Designing a minibinder for 6-carboxy-5,6,7,8-tetrahydropterin synthase

The target is 6-carboxy-5,6,7,8-tetrahydropterin synthase from Chloroflexota.

Target sequence: MSGSFQVRVEGVQFAAAHCATIGETCEPMHGHSYEVAAEVDGALAENSWVVDFVELKSILRKLCHELDHRFMLQTESRILKIESREGEWEVRTPAGAVYVLPASDVVALPIDNTTAERLAQWLSGRVWQAVGKKAVNNIKAVTVEVWEGPGQRAAHRRERLPVD

Starting binder: GIPTSFPREQVRKALRVVREIFKEKGITEYEKYLDKAEKPVNSSVRVPYSTVEEILDVYFSAGLSIDELRKFVDFLRDV

Predicted starting complex, target first:
Amino acid sequence: MSGSFQVRVEGVQFAAAHCATIGETCEPMHGHSYEVAAEVDGALAENSWVVDFVELKSILRKLCHELDHRFMLQTESRILKIESREGEWEVRTPAGAVYVLPASDVVALPIDNTTAERLAQWLSGRVWQAVGKKAVNNIKAVTVEVWEGPGQRAAHRRERLPVD
Amino acid sequence: GIPTSFPREQVRKALRVVREIFKEKGITEYEKYLDKAEKPVNSSVRVPYSTVEEILDVYFSAGLSIDELRKFVDFLRDV
Repeated sequence: MSGSFQVRVEGVQFAAAHCATIGETCEPMHGHSYEVAAEVDGALAENSWVVDFVELKSILRKLCHELDHRFMLQTESRILKIESREGEWEVRTPAGAVYVLPASDVVALPIDNTTAERLAQWLSGRVWQAVGKKAVNNIKAVTVEVWEGPGQRAAHRRERLPVD
Repeated sequence: GIPTSFPREQVRKALRVVREIFKEKGITEYEKYLDKAEKPVNSSVRVPYSTVEEILDVYFSAGLSIDELRKFVDFLRDV
């Protein structure tokens, strides 16, 4: 009945390195300056808000800080050979390249590839979990958008699970 | 960093807590999703993050606060 309203924050950035896989190959390690936006759809709640802009932007900044200045490692990859040892990660590519990275420089992500789509999916899940404060039942969906550079974005939308 | 997998026993506890809360509140329409999430929990010593994420999605979808759930299940404070 109350229409769906949207609250969007944008312009949050992080810089990170990665090597995504393409088919059975792995691209060379490189980095991007990512930009991230989050949108929350819902009904109005206290103060005629869907969610507080300041709180949503704070959530997004915290999540981006976890990725910032890190090598993002897709721990669910079926292509990379990944080994965790004391204080380090070892990553072997199909072509035989070997990366040995200090654990403090790595953020391990439970995704199969570090594409913009999977990063949007990861971040949307984290935002979804973080908006679990008061007025939770008014929130209908969360969308996170990820840019790897100007004009190129992927987005992922999470909605409440349907019931019969 | 955020754990990419979890000991099975931790996730079993989370499932039990969620089911008890749903029972207390009379929430029955999400049980099929909890049943689905429980399959990986019963079949592996280490449960993947995606299963924990699914449990949290179910809880949130039922209109309940994940922050309040974290108060009852310690490892979820790191998720």

All structures and binding effects here are computed by a model, not measured.

1. We begin by changing the binder's Phe60 to Tyr. The phenylalanine, in helix 3, sits against the target's Trp128, Val131, Gly132, Val136 and Arg160. We'd expect this variant to bind on par with the starting design, which remains our parent sequence. Tyrosine loses both valine contacts but keeps the rest, so the site seems to tolerate a hydroxyl.

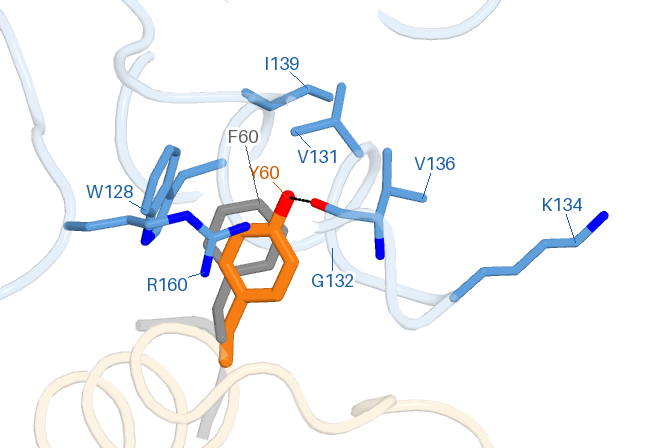
Phe60 to Tyr near Trp128, Gly132 and Arg160, with the old side chain gray, the new one orange and target residues blue. Dashes in these pictures mark polar contacts in a single prediction; the text counts only contacts that most of the models share.

2. Next we change Leu64 to Glu, at a loop position with no lasting target contact. The predicted verdict is greatly reduced binding. The model cannot place this variant reliably, and contacts don't explain why. Perhaps leucine supports the turn between helices 3 and 4 in a way that a charged group cannot.

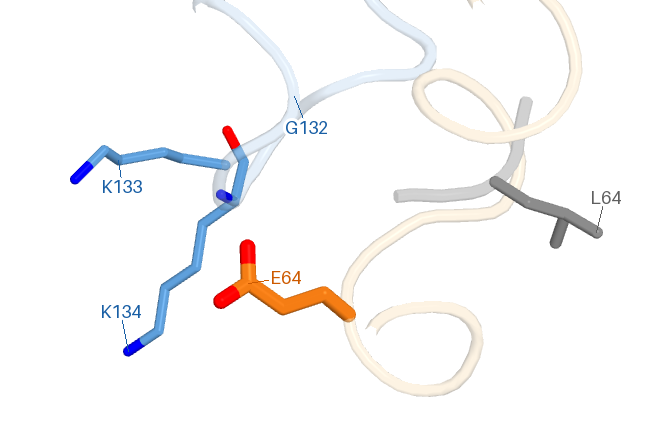
Leu64 to Glu, overlaid on the parent's pose near target Gly132, Lys133 and Lys134.

3. In helix 4 we change Arg70, which only grazes the target's Gln129, to His. This likely disfavors complex formation. Histidine brushes Lys133 instead, and nearby contacts shuffle. Two hydrogen bonds disappear, from binder Tyr49 to target Gln129 and from binder Asp57 to target Trp128, which may account for the decline.

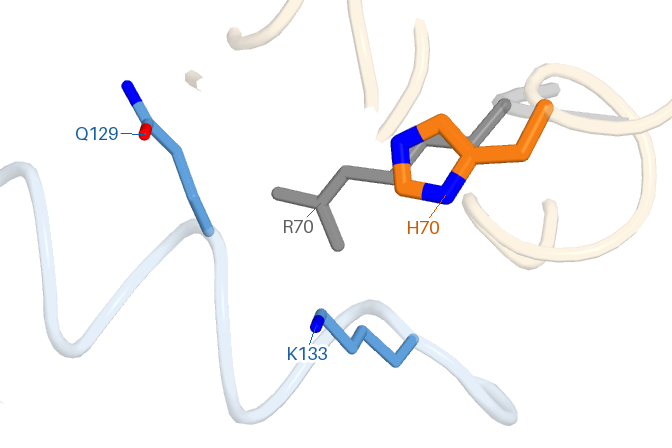
Arg70 to His, with target Gln129 and Lys133.

4. Now we combine Tyr30 to Met, Tyr49 to Asp, Glu53 to Arg and Ile66 to Val. On the target, Tyr30 touches Val163, Tyr49 meets Pro110, Trp122 and Gln129, Glu53 pairs with Arg158, and Ile66 touches Gln129. This binder is predicted to underperform the parent sequence badly, with no dependable pose. Facing Arg158 with another arginine and removing Tyr49's ring are both plausible causes, but we can't separate them.

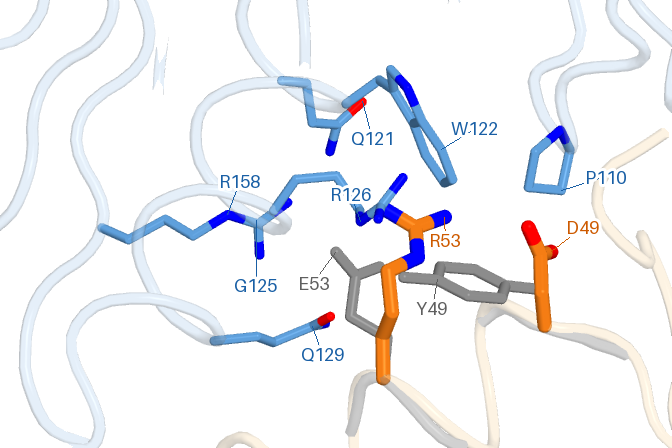
Tyr49 to Asp and Glu53 to Arg, overlaid on the parent's pose near target Pro110, Trp122 and Arg158.

5. Here we change only Tyr30 to Asp, in the loop resting on the target's Val163. The computed outcome is a large loss of binding, and the docking becomes uncertain. A short, charged side chain is probably a poor substitute for a ring against valine.

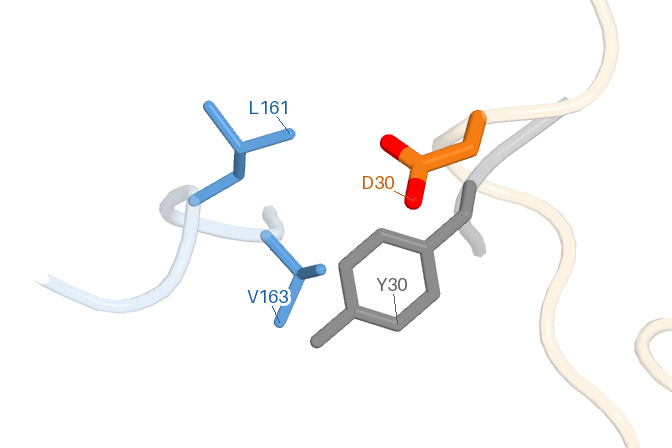
Tyr30 to Asp, overlaid on the parent's pose near target Leu161 and Val163.

6. We examine Glu29 to Asp, Tyr33 to His, Tyr49 to His and Ser61 to Ile together. Glu29 touches the target's Val163, Tyr33 and Ser61 grip its Arg160 to Pro162 stretch through packing and hydrogen bonds, and Tyr49 covers Pro110 and Trp122. Predicted binding is sharply diminished, and no convincing complex emerges. The histidines offer less nonpolar surface, and isoleucine lacks serine's hydroxyl, so several changes could contribute.

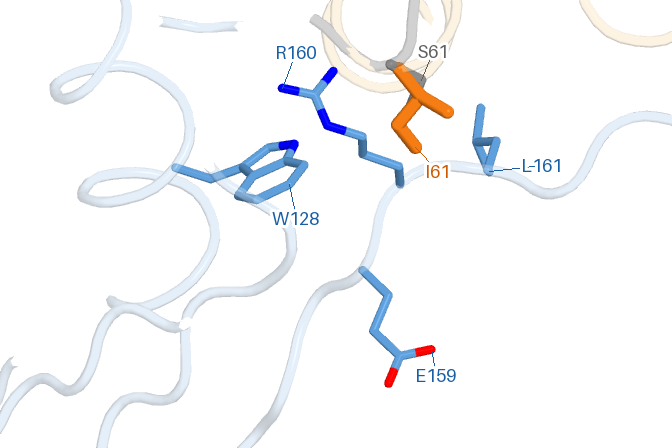
Ser61 to Ile, overlaid on the parent's pose near target Trp128, Arg160 and Leu161.

7. We change Tyr49 to Leu, Phe60 to Leu, Ala62 to Glu and Val79 to Ser. The two rings lie against the target's Trp122 and Trp128, respectively, while Ala62 skims Arg160 and Val79 skims Arg126 and Gln129. We'd expect binding far weaker than the parent sequence's. The pose is unreliable, so we can only suspect causes, such as leucine's inability to replace Tyr49's hydrogen bond to Gln129.

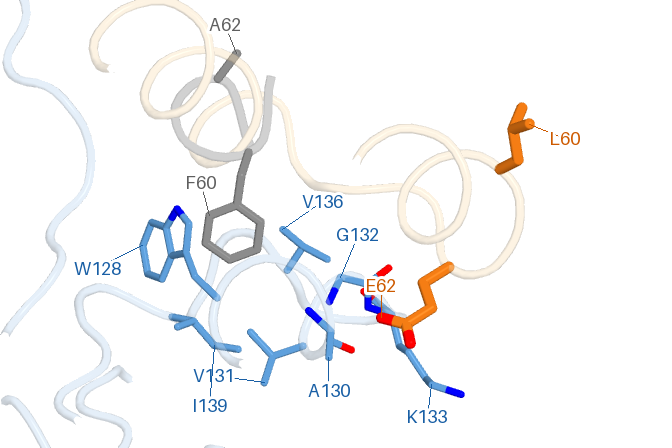
Phe60 to Leu and Ala62 to Glu, overlaid on the parent's pose near target Trp128, Gly132 and Val136.

8. We change Glu29 to Gln, in the loop touching the target's Val163. The predicted verdict is improved binding, and this becomes the parent sequence. Glutamine makes the same contact, so contacts alone don't explain the gain. Removing a negative charge may help next to the target's Asp164.

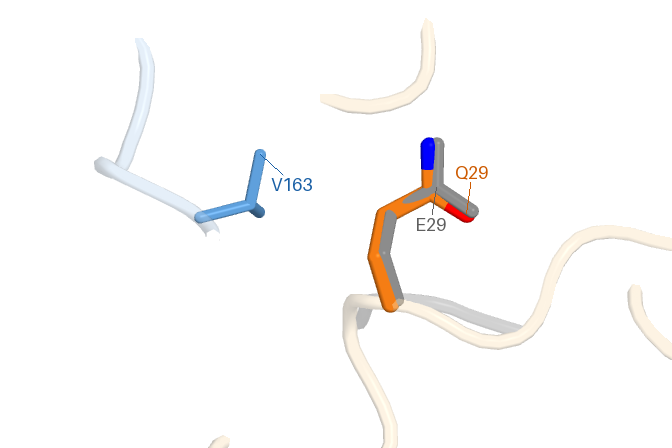
Glu29 to Gln, with target Val163.

9. Now come Lys32 to Ile, Val58 to Trp, Ser61 to Ile and Leu64 to Asp. In the parent sequence, Lys32 pairs with the target's Asp164, Val58 touches Leu161, Ser61 hydrogen-bonds to Arg160 and Leu161, and Leu64 grazes the loop around Lys134. The combination likely disfavors complex formation strongly, and it yields no trustworthy pose. An acid at 64 was costly on its own earlier, and tryptophan may also crowd Leu161.

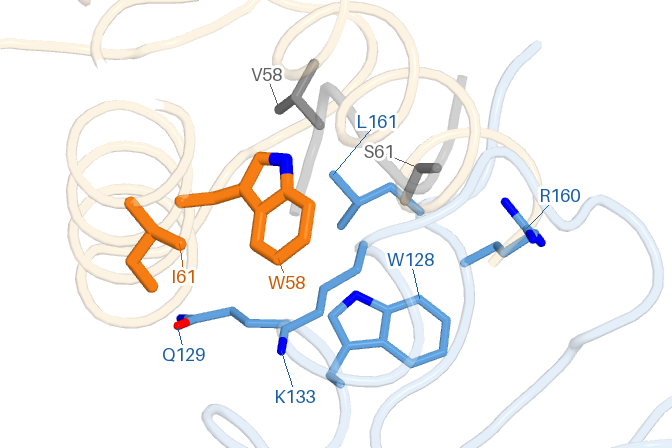
Ser61 to Ile and Val58 to Trp, overlaid on the parent's pose near target Arg160 and Leu161.

10. We combine Glu54 to Leu, Phe60 to Gln, Ser65 to Pro and Arg70 to Glu. Glu54 has no regular partner, Phe60 lies against the target's Trp128 and nearby valines, Ser65 hydrogen-bonds to the Lys133 backbone, and Arg70 brushes Lys133. This binder is predicted to outbind the parent sequence, so all four changes carry forward. Gln60 hydrogen-bonds to Trp128's side chain and backbone, and Glu70 forms a salt bridge with Lys133. Pro65 gives up serine's hydrogen bond but still rests on Lys134 and Ala135, while Leu54 just reaches Leu161. The new polar pairings may drive the gain, though neither is tested alone.

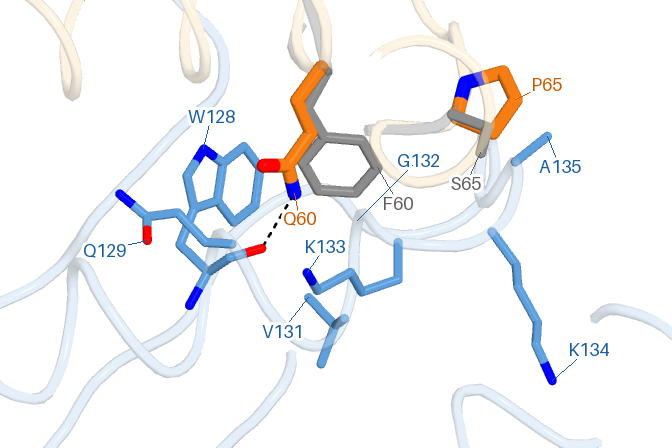
Phe60 to Gln and Ser65 to Pro, with target Trp128, Gly132, Lys134 and Ala135.

11. We change Val58 to Ile, where helix 3 meets the target's Leu161. The computed outcome is no real change in binding, so we keep valine. Isoleucine holds the same contact, suggesting room for another carbon. The salt bridge from binder Lys32 to target Asp164 drops out at no apparent cost.

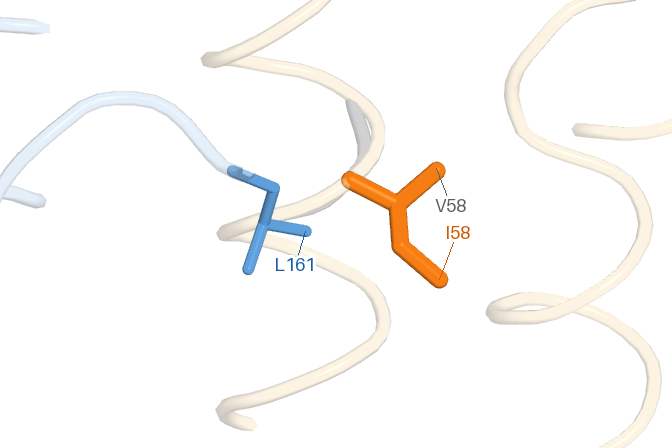
Val58 to Ile, with target Leu161.

12. Here we examine Gln10 to Glu, in helix 1, off the interface. Predicted binding is essentially unaffected, and the parent sequence stays. Glutamate also finds no partner, probably explaining the indifference, although binder Ile2 picks up target Val107.

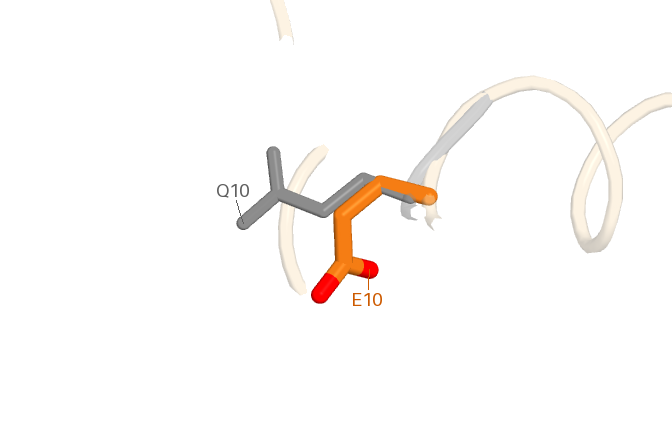
Gln10 to Glu, with no target residue close enough to draw.

13. In helix 2 we change Pro40, which has no persistent target contact, to Gly. We'd expect binding comparable to the parent sequence's, so proline stays. Glycine doesn't engage the target either. Lys32 again loses its bridge to the target's Asp164, suggesting that this pair is dispensable.

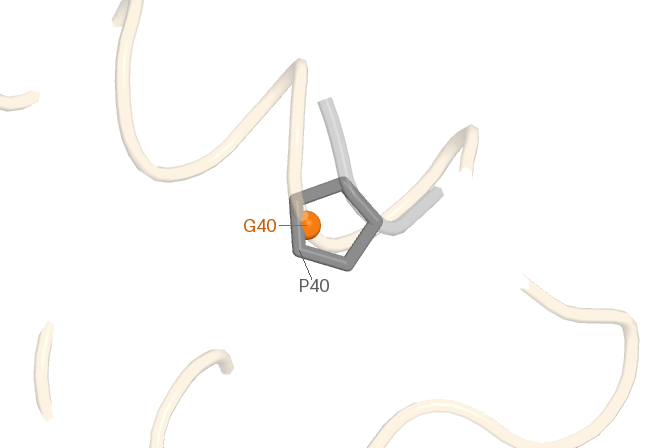
Pro40 to Gly, with no target residue in range.

14. We change Ser5 to Glu, at a strand position that doesn't hold the target. The predicted verdict is unchanged binding, and we keep serine. The new charge stays clear of the interface, where it presumably matters little.

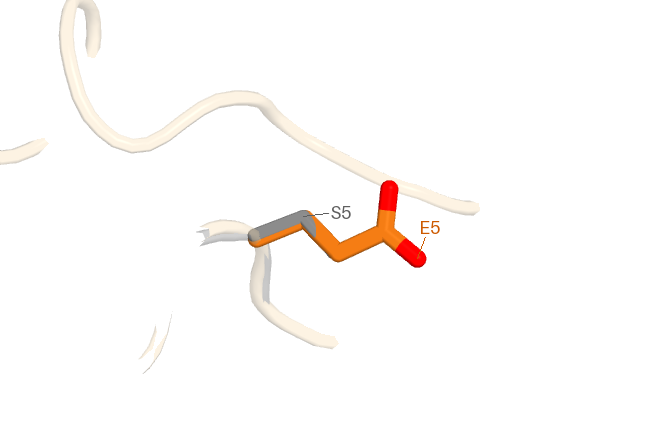
Ser5 to Glu, with no target residue nearby.

15. Along helix 3 we change Tyr49 to Trp, Glu53 to Leu, Leu54 to Trp and Asp57 to Glu. Tyr49 and Asp57 hydrogen-bond to the target's Gln129 and Trp128, respectively, Glu53 pairs with Arg158, and Leu54 grazes Leu161. Together these changes likely disfavor complex formation heavily. Trp49 and Leu53 lie against Trp122, Trp54 meets Leu161, and Glu57 takes over Arg158. But both hydrogen bonds vanish, and binder Thr4 leaves target Ala108 and Pro110. Extra bulk apparently cannot replace that fit.

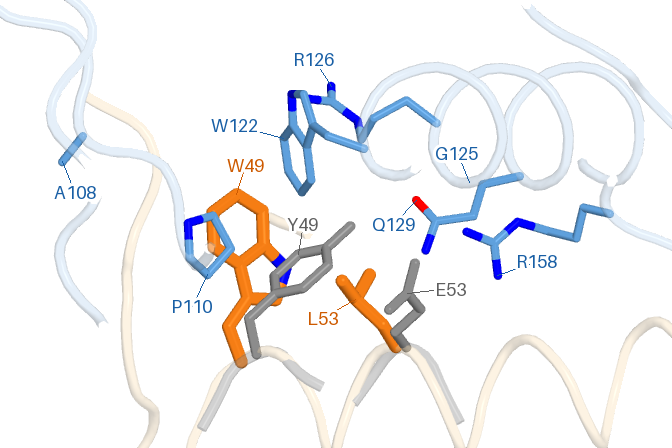
Tyr49 to Trp and Glu53 to Leu, with target Pro110, Trp122, Gln129 and Arg158.

16. We combine Tyr30 to Arg, Lys32 to Glu, Leu56 to Phe and Pro65 to Ile. The old residues contact, in order, the target's Val163, Asp164, Gln129, and Lys134 with Ala135. This binder is predicted to fall far short of the parent sequence. Arg30 hardly reaches Val163, and Glu32 puts a like charge near Asp164. Phe56 keeps Gln129 and Ile65 adds Lys133, but binder Asp67 loses its backbone hydrogen bond to that lysine. Any of these could contribute, and position 30 also fared poorly with a charge earlier.

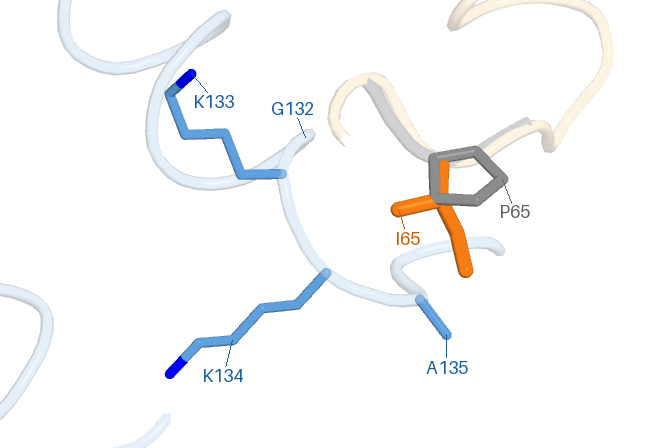
Pro65 to Ile, with target Lys133, Lys134 and Ala135.

17. We change Gln10 to Glu, Val41 to Ile, Gln60 to Phe and Ile66 to Leu. The first two lie off the interface, Gln60 hydrogen-bonds to the target's Trp128, and Ile66 makes backbone hydrogen bonds with Gly132 and Lys133. The computed outcome is a loss of binding. Phe60 reaches Val136 and Ile139 but forfeits the hydrogen bonds to Trp128, Leu66 releases Lys133, and binder Val79 loses its backbone bond to Arg126. Since Gln10 to Glu was neutral alone, these lost bonds are the likelier explanation.

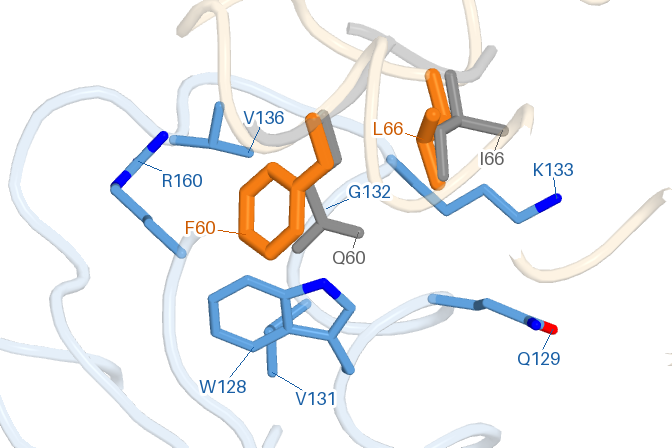
Gln60 to Phe and Ile66 to Leu, with target Trp128, Gly132, Lys133 and Val136.

The best design is therefore variant 10, carrying Glu29 to Gln, Glu54 to Leu, Phe60 to Gln, Ser65 to Pro and Arg70 to Glu. It is predicted to bind far better than the starting design.

Final binder: GIPTSFPREQVRKALRVVREIFKEKGITQYEKYLDKAEKPVNSSVRVPYSTVELILDVYQSAGLPIDELEKFVDFLRDV

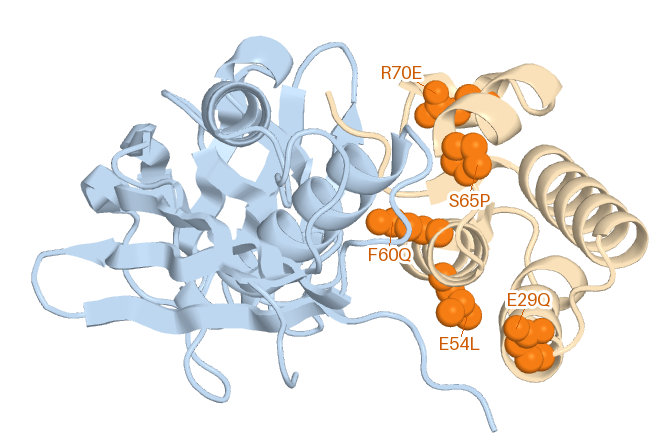
The final complex, with the target pale blue, the binder pale orange and side chains that differ from the start as orange spheres.

So what does this target want? The predictions favor a binder whose helix 3 combines packing with well-placed polar groups: Tyr49 against the target's Pro110, Trp122 and Gln129, an acid at 53 for Arg158, and Asp57 and Gln60 hydrogen-bonding to Trp128. Along the target's Arg160 to Val163 stretch, they favor a small hydroxyl at binder position 61, valine or isoleucine at 58, tyrosines at 30 and 33, and neutral glutamine at 29. Around the target's Lys133, they favor the binder's Pro65, Ile66 and Glu70.

Many of these preferences come from grouped changes and remain tentative. The clearest things to avoid, seen in single changes, are an acid at 30 or 64 and histidine at 70. Trading hydrogen bonds for hydrophobic bulk also looks unfavorable, while the changes tried at 5, 10 and 40 make little predicted difference.